# Exploring a minibinder against an HTH LytTR-type domain

The target is the HTH LytTR-type domain-containing protein from Lacihabitans soyangensis.

Target sequence: MKHLPRKQHLELLYHAKDIVSHIESEKNYSCFYLKNGKRILMSYTLSTYQGALESSFIRINRSVLINKSEIVQISKNGVLTNKGENFIISRRRISEVLKHLSFNA

Starting minibinder sequence: MSEKRLEKLGKELAKALKKEEGVKSVKVEMKPLSGGGIRAKMRIESDDDLNLFVLNVKKSQLKDAYKVLKQVDEDFAKMVIKILKKAFGLD

This is the structural model for those sequences.
């Protein structure tokens, strides 16, 4: 298990909104799931990446940050993504997640 | 594609969805994407849930969008895709 060089790490974060679908907690690391199907294990915790990526990603439960652009449906049952994947939204986060997709007006 | 046309189609979709059993309110917003697609946002309030949908779809992605929406409900998916096809000039 290897860390990316600092330059490549920063490049991934800069482009994450375009190339990363979601990020999952994996033990003490964060696994970035790329839209092209690749996975990259990254060295910081999910909370650190949540802060770094807050404009494009939203925390839906203890284990998952999801790219806002991947979300197709939000309901009491969770999040459905463009790829047909389902994720659970934790109860305490559901109001924040719903704000994110609310209509203007 | 015209924002006025998309607004009209959005209202058509909202009327169709409002007729479904158990639905209390529906808002639909459809806007063009700079890349040639459509963003459709739907807020559907029913007796026991609130469903928010966001679709960012190009003409070429309609089959994939249908498959994902079918996981929610096939009749719903058909209604949404019908309106999107109209928006892309495919009917």
């Amino acid at each position: 298990m290897k860390h990316l060089p600092r330059k490549q790490h920063l490049e991934l974060l800069y482009h994450a909104k375009d190339i990363v679908s979601h990020i999952e907690s994996e033990k003490n690391y964060s696994c970035f799931y790329l839209k092209n199907g690749k996975r990259i294990l990254m060295s910081y915790t999910l909370s650190t990446y949540q802060g770094a990526l807050e404009s494009s990603f939203i925390r839906i439960n203890r284990s998952v940050l999801i790219n806002k652009s991947e979300i197709v449906q939000i309901s009491k049952n969770g999040v459905l993504t463009n790829k047909g994947e389902n994720f659970i939204i934790s109860r305490r986060r559901i109001s924040e997640v719903l704000k994110h997709l609310s209509f203007n007006a | 594609m015209s924002e006025k046309r998309l607004e009209k189609l959005g209202k058509e979709l909202a009327k169709a969805l409002k007729k479904e059993e158990g639905v209390k309110s529906v808002k639909v917003e459809m806007k063009p994407l700079s890349g040639g697609g459509i963003r459709a946002k739907m807020r559907i309030e029913s007796d026991d849930d609130l469903n928010l949908f966001v679709l960012n779809v190009k003409k070429s992605q309609l089959k994939d969008a249908y498959k994902v929406l079918k996981q929610v409900d096939e009749d719903f998916a058909k209604m949404v895709i019908k309106i999107l096809k109209k928006a892309f000039g495919l009917d």

All structures and outcomes here are computed predictions, not experimental measurements.

## Candidate 1

Problem: Lys27, on the binder's first strand, rests against target Phe103. Does K27R leave the predicted affinity intact?

Solution: Yes, it is essentially unchanged, and the starting sequence remains the working design. Arginine also meets Phe103, probably because both side chains offer the ring a similar hydrocarbon stem.

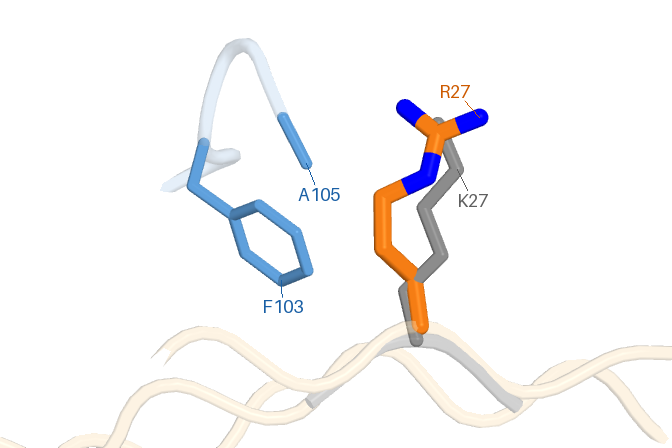
K27R near target Phe103 and Ala105, with the old side chain gray, the new one orange and target residues blue. Only one of the repeated predictions is pictured each time, with dashes for its possible hydrogen bonds; the text counts only contacts that most of the models share.

## Candidate 2

Problem: Leu50, on the binder's third strand, only grazes target Ile74, Ser75 and Lys76. Would the L50F variant be expected to bind more weakly than the working design, or more strongly?

Solution: Probably neither, so leucine stays. The ring lies against all three residues and reaches target Ile94 and Leu98, but this extra contact brings no clear benefit.

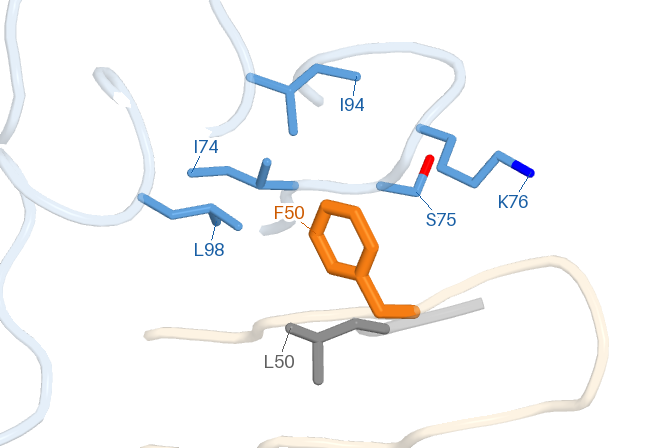
L50F with target Ile74, Ser75, Lys76, Ile94 and Leu98.

## Candidate 3

Problem: Val68, in the binder's second helix, sits against target Val72 and Leu80. Is V68I a predicted upgrade for binding?

Solution: No, it is a sideways move and is not kept. Isoleucine retains both partners and adds target Asn82, suggesting that valine already covers the useful hydrophobic surface.

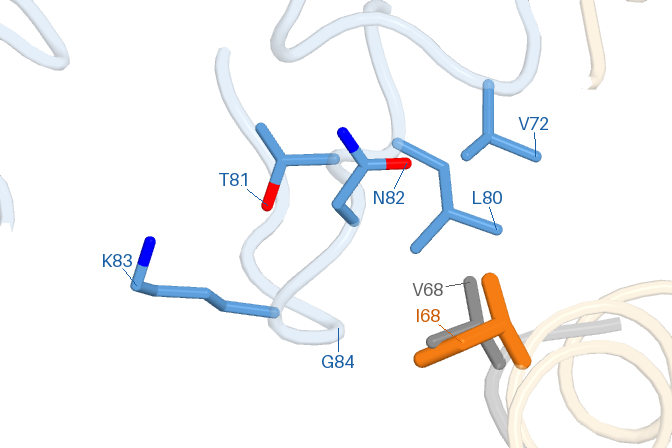
V68I beside target Val72, Leu80 and Asn82.

## Candidate 4

Problem: Lys41, on the binder's second strand, touches target Phe103. On the third, Leu52 contacts target Leu98 and Leu101, Phe53 meets target Gln73, and the backbones of Leu52 and Val54 hydrogen-bond to those of target Ile74 and Val72. Which tag fits the prediction for K41M/L52I/F53V/V54Y: better, worse or tie?

Solution: Worse, so the working design stands. The backbone bonds and the contacts with Phe103 and Gln73 persist. Ile52 loses target Leu101, which Tyr54 now touches, and binder Gln71 gains target Leu80. A poorer fit at position 52 may contribute, but the four replacements cannot be separated here.

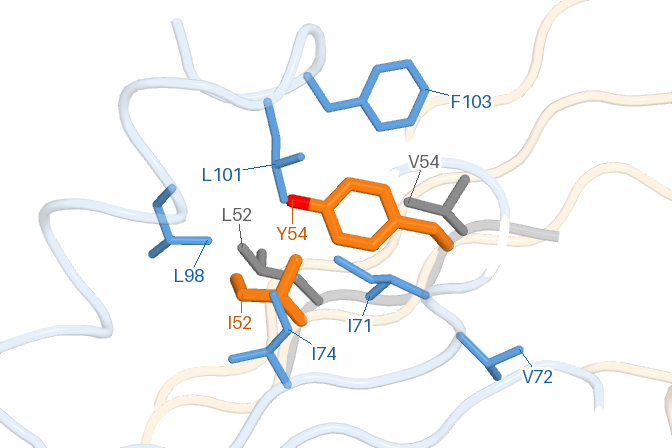
L52I and V54Y among target Val72, Ile74, Leu98 and Leu101.

## Candidate 5

Problem: Asp49, on the binder's third strand, leans on target Lys76 and hydrogen-bonds to its backbone. Does D49E show enhanced affinity in the model?

Solution: No, it is comparable, and aspartate stays. The longer glutamate merely brushes target Asn77, and binder Asp48 loses its backbone hydrogen bond to Lys76. These bonds seem to contribute little.

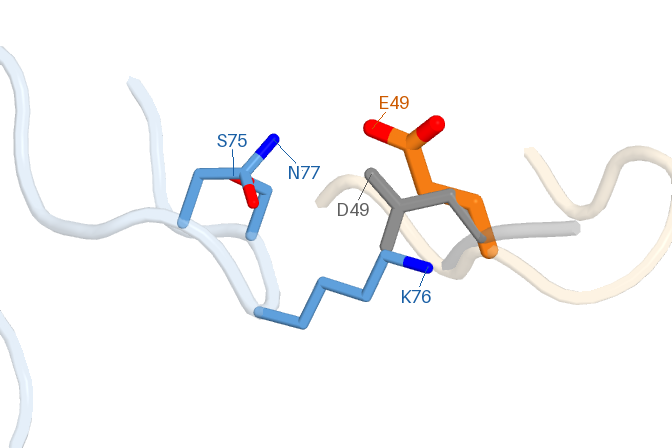
D49E beside target Ser75, Lys76 and Asn77.

## Candidate 6

Problem: D49Q puts a neutral amide in place of the same binder aspartate next to target Lys76. Does it leave the predicted affinity intact?

Solution: Yes, it is intact, though with no gain to carry forward. Glutamine gives up the hydrogen bond and only skims target Ser75 and Asn77, so a negative charge here appears dispensable too.

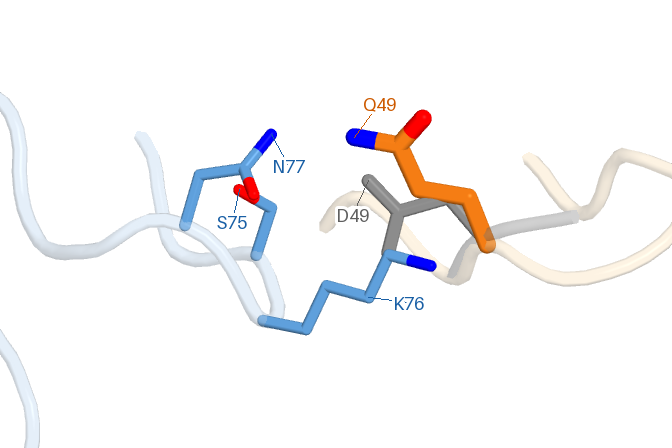
D49Q beside target Ser75, Lys76 and Asn77.

## Candidate 7

Problem: Binder Phe53 lies against target Gln73. Would F53Y, which adds a hydroxyl to the ring, weaken or strengthen the modelled binding?

Solution: Probably neither; the two are roughly equal, and phenylalanine remains. Tyrosine makes the same contact, and its hydroxyl apparently finds no useful partner.

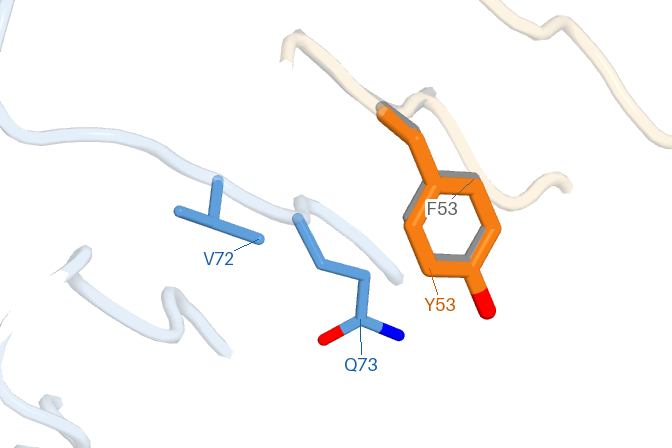
F53Y with target Val72 and Gln73.

## Candidate 8

Problem: Arg43, on the binder's second strand, contacts target Phe103. Is R43L a predicted upgrade over the working design for binding?

Solution: Yes, a large one, and this becomes the working design. Leucine still touches Phe103, while binder Lys41 gains a hydrogen bond to the backbone of target Leu101 and binder Leu52 now reaches target Ser102. A compact, nonpolar side chain probably suits the aromatic ring better than a long, charged one, letting this stretch of target settle against the binder.

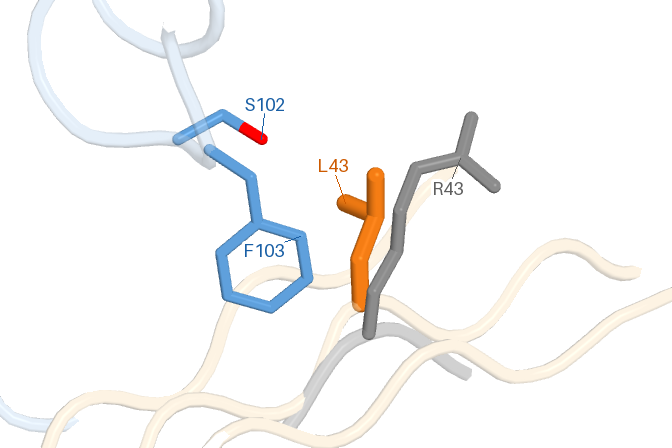
R43L with target Ser102 and Phe103.

## Candidate 9

Problem: Binder Lys27 and Glu29, on the first strand, contact target Phe103. Binder Met42, on the second, grazes that ring, and Leu69 in the second helix grazes target Val72. Is K27Y/E29Y/M42L/L69N predicted to be better, worse or a tie?

Solution: Worse by far, and it is discarded. The binder cannot be placed reliably on the target, so its contacts are unknown. Polar asparagine at position 69 might disturb the binder's own hydrophobic packing, but any of the replacements could be responsible.

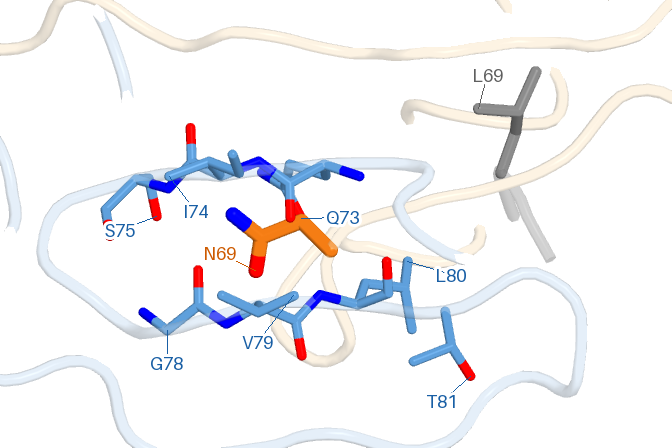
L69N, with the variant laid onto the earlier design's pose, near target Gln73, Ile74 and Leu80.

## Candidate 10

Problem: Binder Leu52 pairs its backbone with target Ile74 and nestles against target Leu98, Leu101 and Ser102. Does L52F enhance the computed affinity?

Solution: No, it is comparable, so leucine is retained. Phenylalanine preserves these interactions and adds packing against Ile74, while binder Val54 picks up target Ile71. The site seems to accept a larger hydrophobic group without rewarding it.

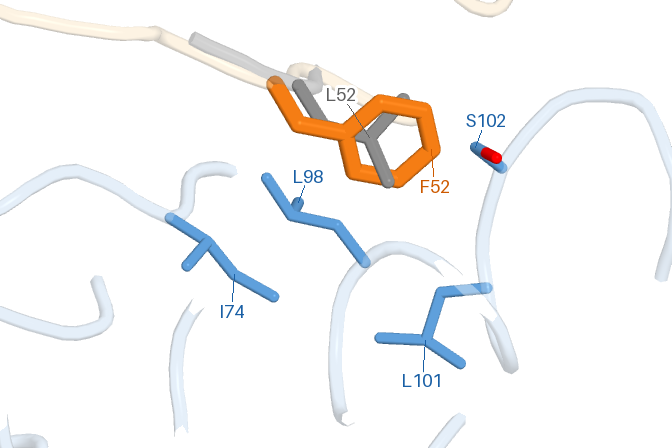
L52F among target Ile74, Leu98, Leu101 and Ser102.

## Candidate 11

Problem: In the binder, Lys27 touches target Phe103, Asp49 bonds to target Lys76, Leu69 brushes target Val72, and third-strand Asn56 has no consistent target partner. Does K27I/D49T/N56Y/L69V leave the predicted affinity intact?

Solution: No, it drops sharply, and the set is left behind. Ile27 and Val69 behave much as their predecessors do, Thr49 scarcely reaches Lys76, and Tyr56 skims target Lys68 and Ser69. Binder Gln71 loses both its packing and its hydrogen bond with target Gly84. Since earlier replacements at position 49 shed the Lys76 bond harmlessly, a shift in the second helix is a plausible, unproven cause.

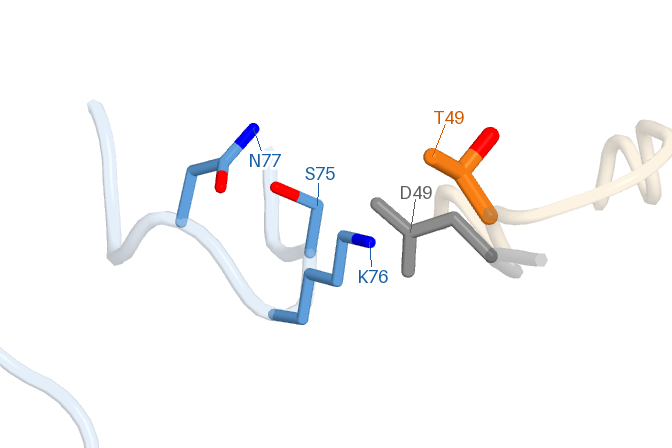
D49T beside target Ser75, Lys76 and Asn77.

## Candidate 12

Problem: L52I, now alone, moves the branch point of the binder side chain facing target Leu98, Leu101 and Ser102. Would the predicted binding be weaker or stronger?

Solution: Much weaker, most likely, so Leu52 stays. The backbone bond to target Ile74 survives, but packing against all three residues disappears, as does the bond from binder Lys41 to Leu101. Leucine and phenylalanine both branch farther from the backbone, which suggests that isoleucine has an unsuitable shape despite being hydrophobic.

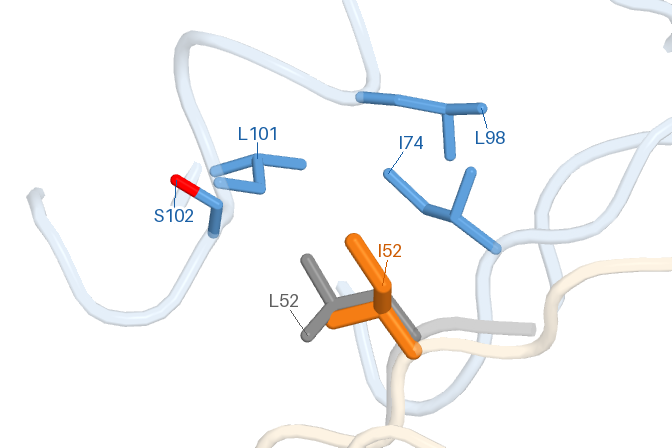
L52I among target Ile74, Leu98, Leu101 and Ser102.

## Candidate 13

Problem: Binder Leu43 rests on target Phe103. Is L43M an upgrade for modelled binding?

Solution: No, it is a sideways move, and the working design is unchanged. Methionine keeps the contact, supporting the idea that nonpolar character matters more here than exact shape.

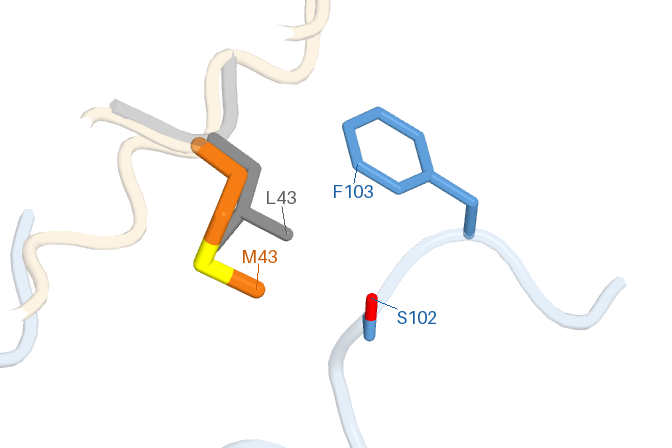
L43M with target Ser102 and Phe103.

## Candidate 14

Problem: L52E places a carboxylate where binder Leu52 meets target Leu98, Leu101 and Ser102. How would you tag the prediction: better, worse or tie?

Solution: Worse, by a wide margin, and it is not adopted. No dependable arrangement of the complex emerges. The likely reason is the cost of burying a charge against two leucines.

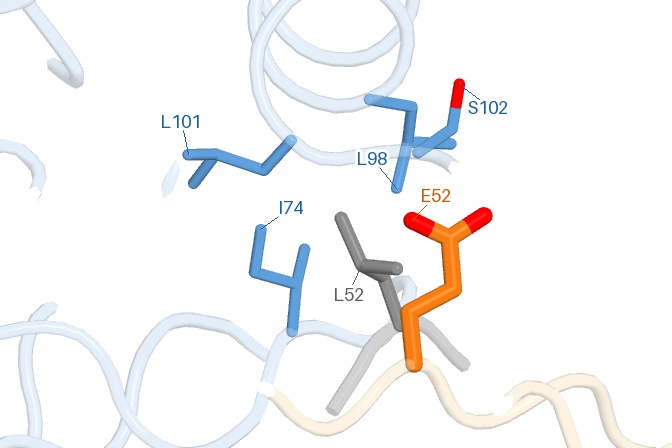
L52E with target Ile74, Leu98, Leu101 and Ser102.

## Candidate 15

Problem: Binder Lys27 touches target Phe103. On the binder's third strand, Asn51 hydrogen-bonds to target Gln73 and Val54 pairs with the backbone of target Val72, while Asp64 in the second helix has no lasting target contact. Does K27R/N51S/V54I/D64N show enhanced predicted affinity?

Solution: Yes, it is enhanced, and all four replacements enter the working design. Arg27, Ser51 and Ile54 preserve the earlier interactions. Ile54 also reaches target Leu101, and Asn64 hydrogen-bonds to the backbone of target Asn82. These additions may explain the gain, especially as K27R alone is neutral in the starting design, but neither is tested separately.

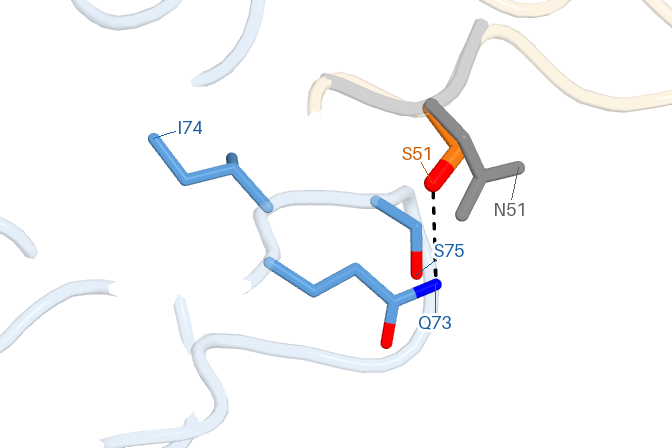
N51S beside target Gln73, Ile74 and Ser75.

## Candidate 16

Problem: Binder Arg27 contacts target Phe103, Asp49 bonds to target Lys76, and third-strand Leu55 lies against target Val72. Glu21, in a binder loop, has no regular target partner. Does E21S/R27E/D49I/L55F leave the computed affinity intact?

Solution: No, it falls steeply, and the working design stands. Ser21 still lacks a partner, while Glu27, Ile49 and Phe55 keep their positions' packing. The hydrogen bond from position 49 is gone, binder Asp48 loses its backbone hydrogen bond and salt bridge to Lys76, and binder Leu50 leaves target Leu98. Together these losses may loosen this end of the strand, though no single replacement can be blamed.

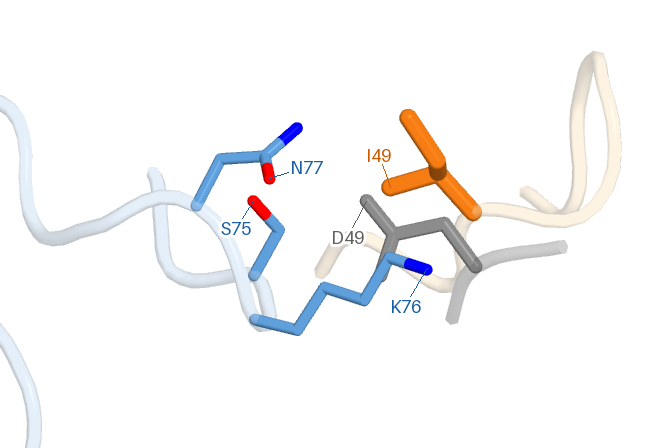
D49I beside target Ser75, Lys76 and Asn77.

## What this target wants from a binder

The best design is candidate 15, which carries K27R/R43L/N51S/V54I/D64N and is predicted to bind far better than the start, with a confidently modelled interface.

Final sequence: MSEKRLEKLGKELAKALKKEEGVKSVRVEMKPLSGGGIRAKMLIESDDDLSLFILNVKKSQLKNAYKVLKQVDEDFAKMVIKILKKAFGLD

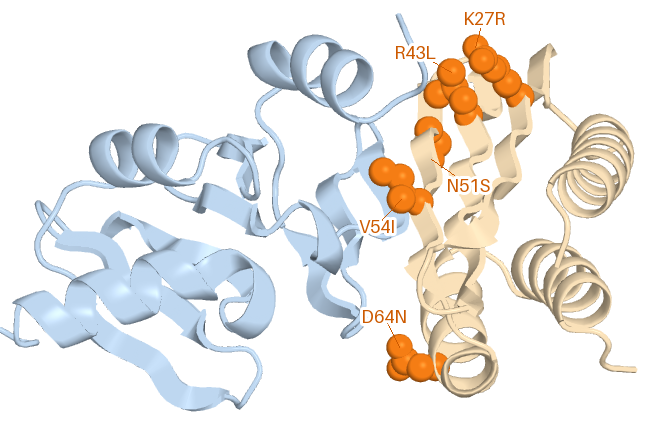
The whole final complex, with the target pale blue, the binder pale orange and side chains that differ from the start as orange spheres.

The predictions favor a binder strand whose positions 52 and 54 pair with the backbone of target Ile74 and Val72. Position 52 does best with leucine or phenylalanine against target Leu98 and Leu101. At binder position 43, facing target Phe103, nonpolar leucine or methionine is strongly preferred to arginine. Binder Ile54 against target Leu101 and Asn64 bonded to target Asn82 are favored as part of a group.

The predictions argue against isoleucine or glutamate at binder position 52. More tentatively, they disfavor combinations that detach binder Gln71 from target Gly84, or binder Asp48 and Leu50 from target Lys76 and Leu98. Binder position 49 tolerates glutamate or glutamine, and modest extra bulk at positions 50, 53 or 68 brings no clear predicted gain.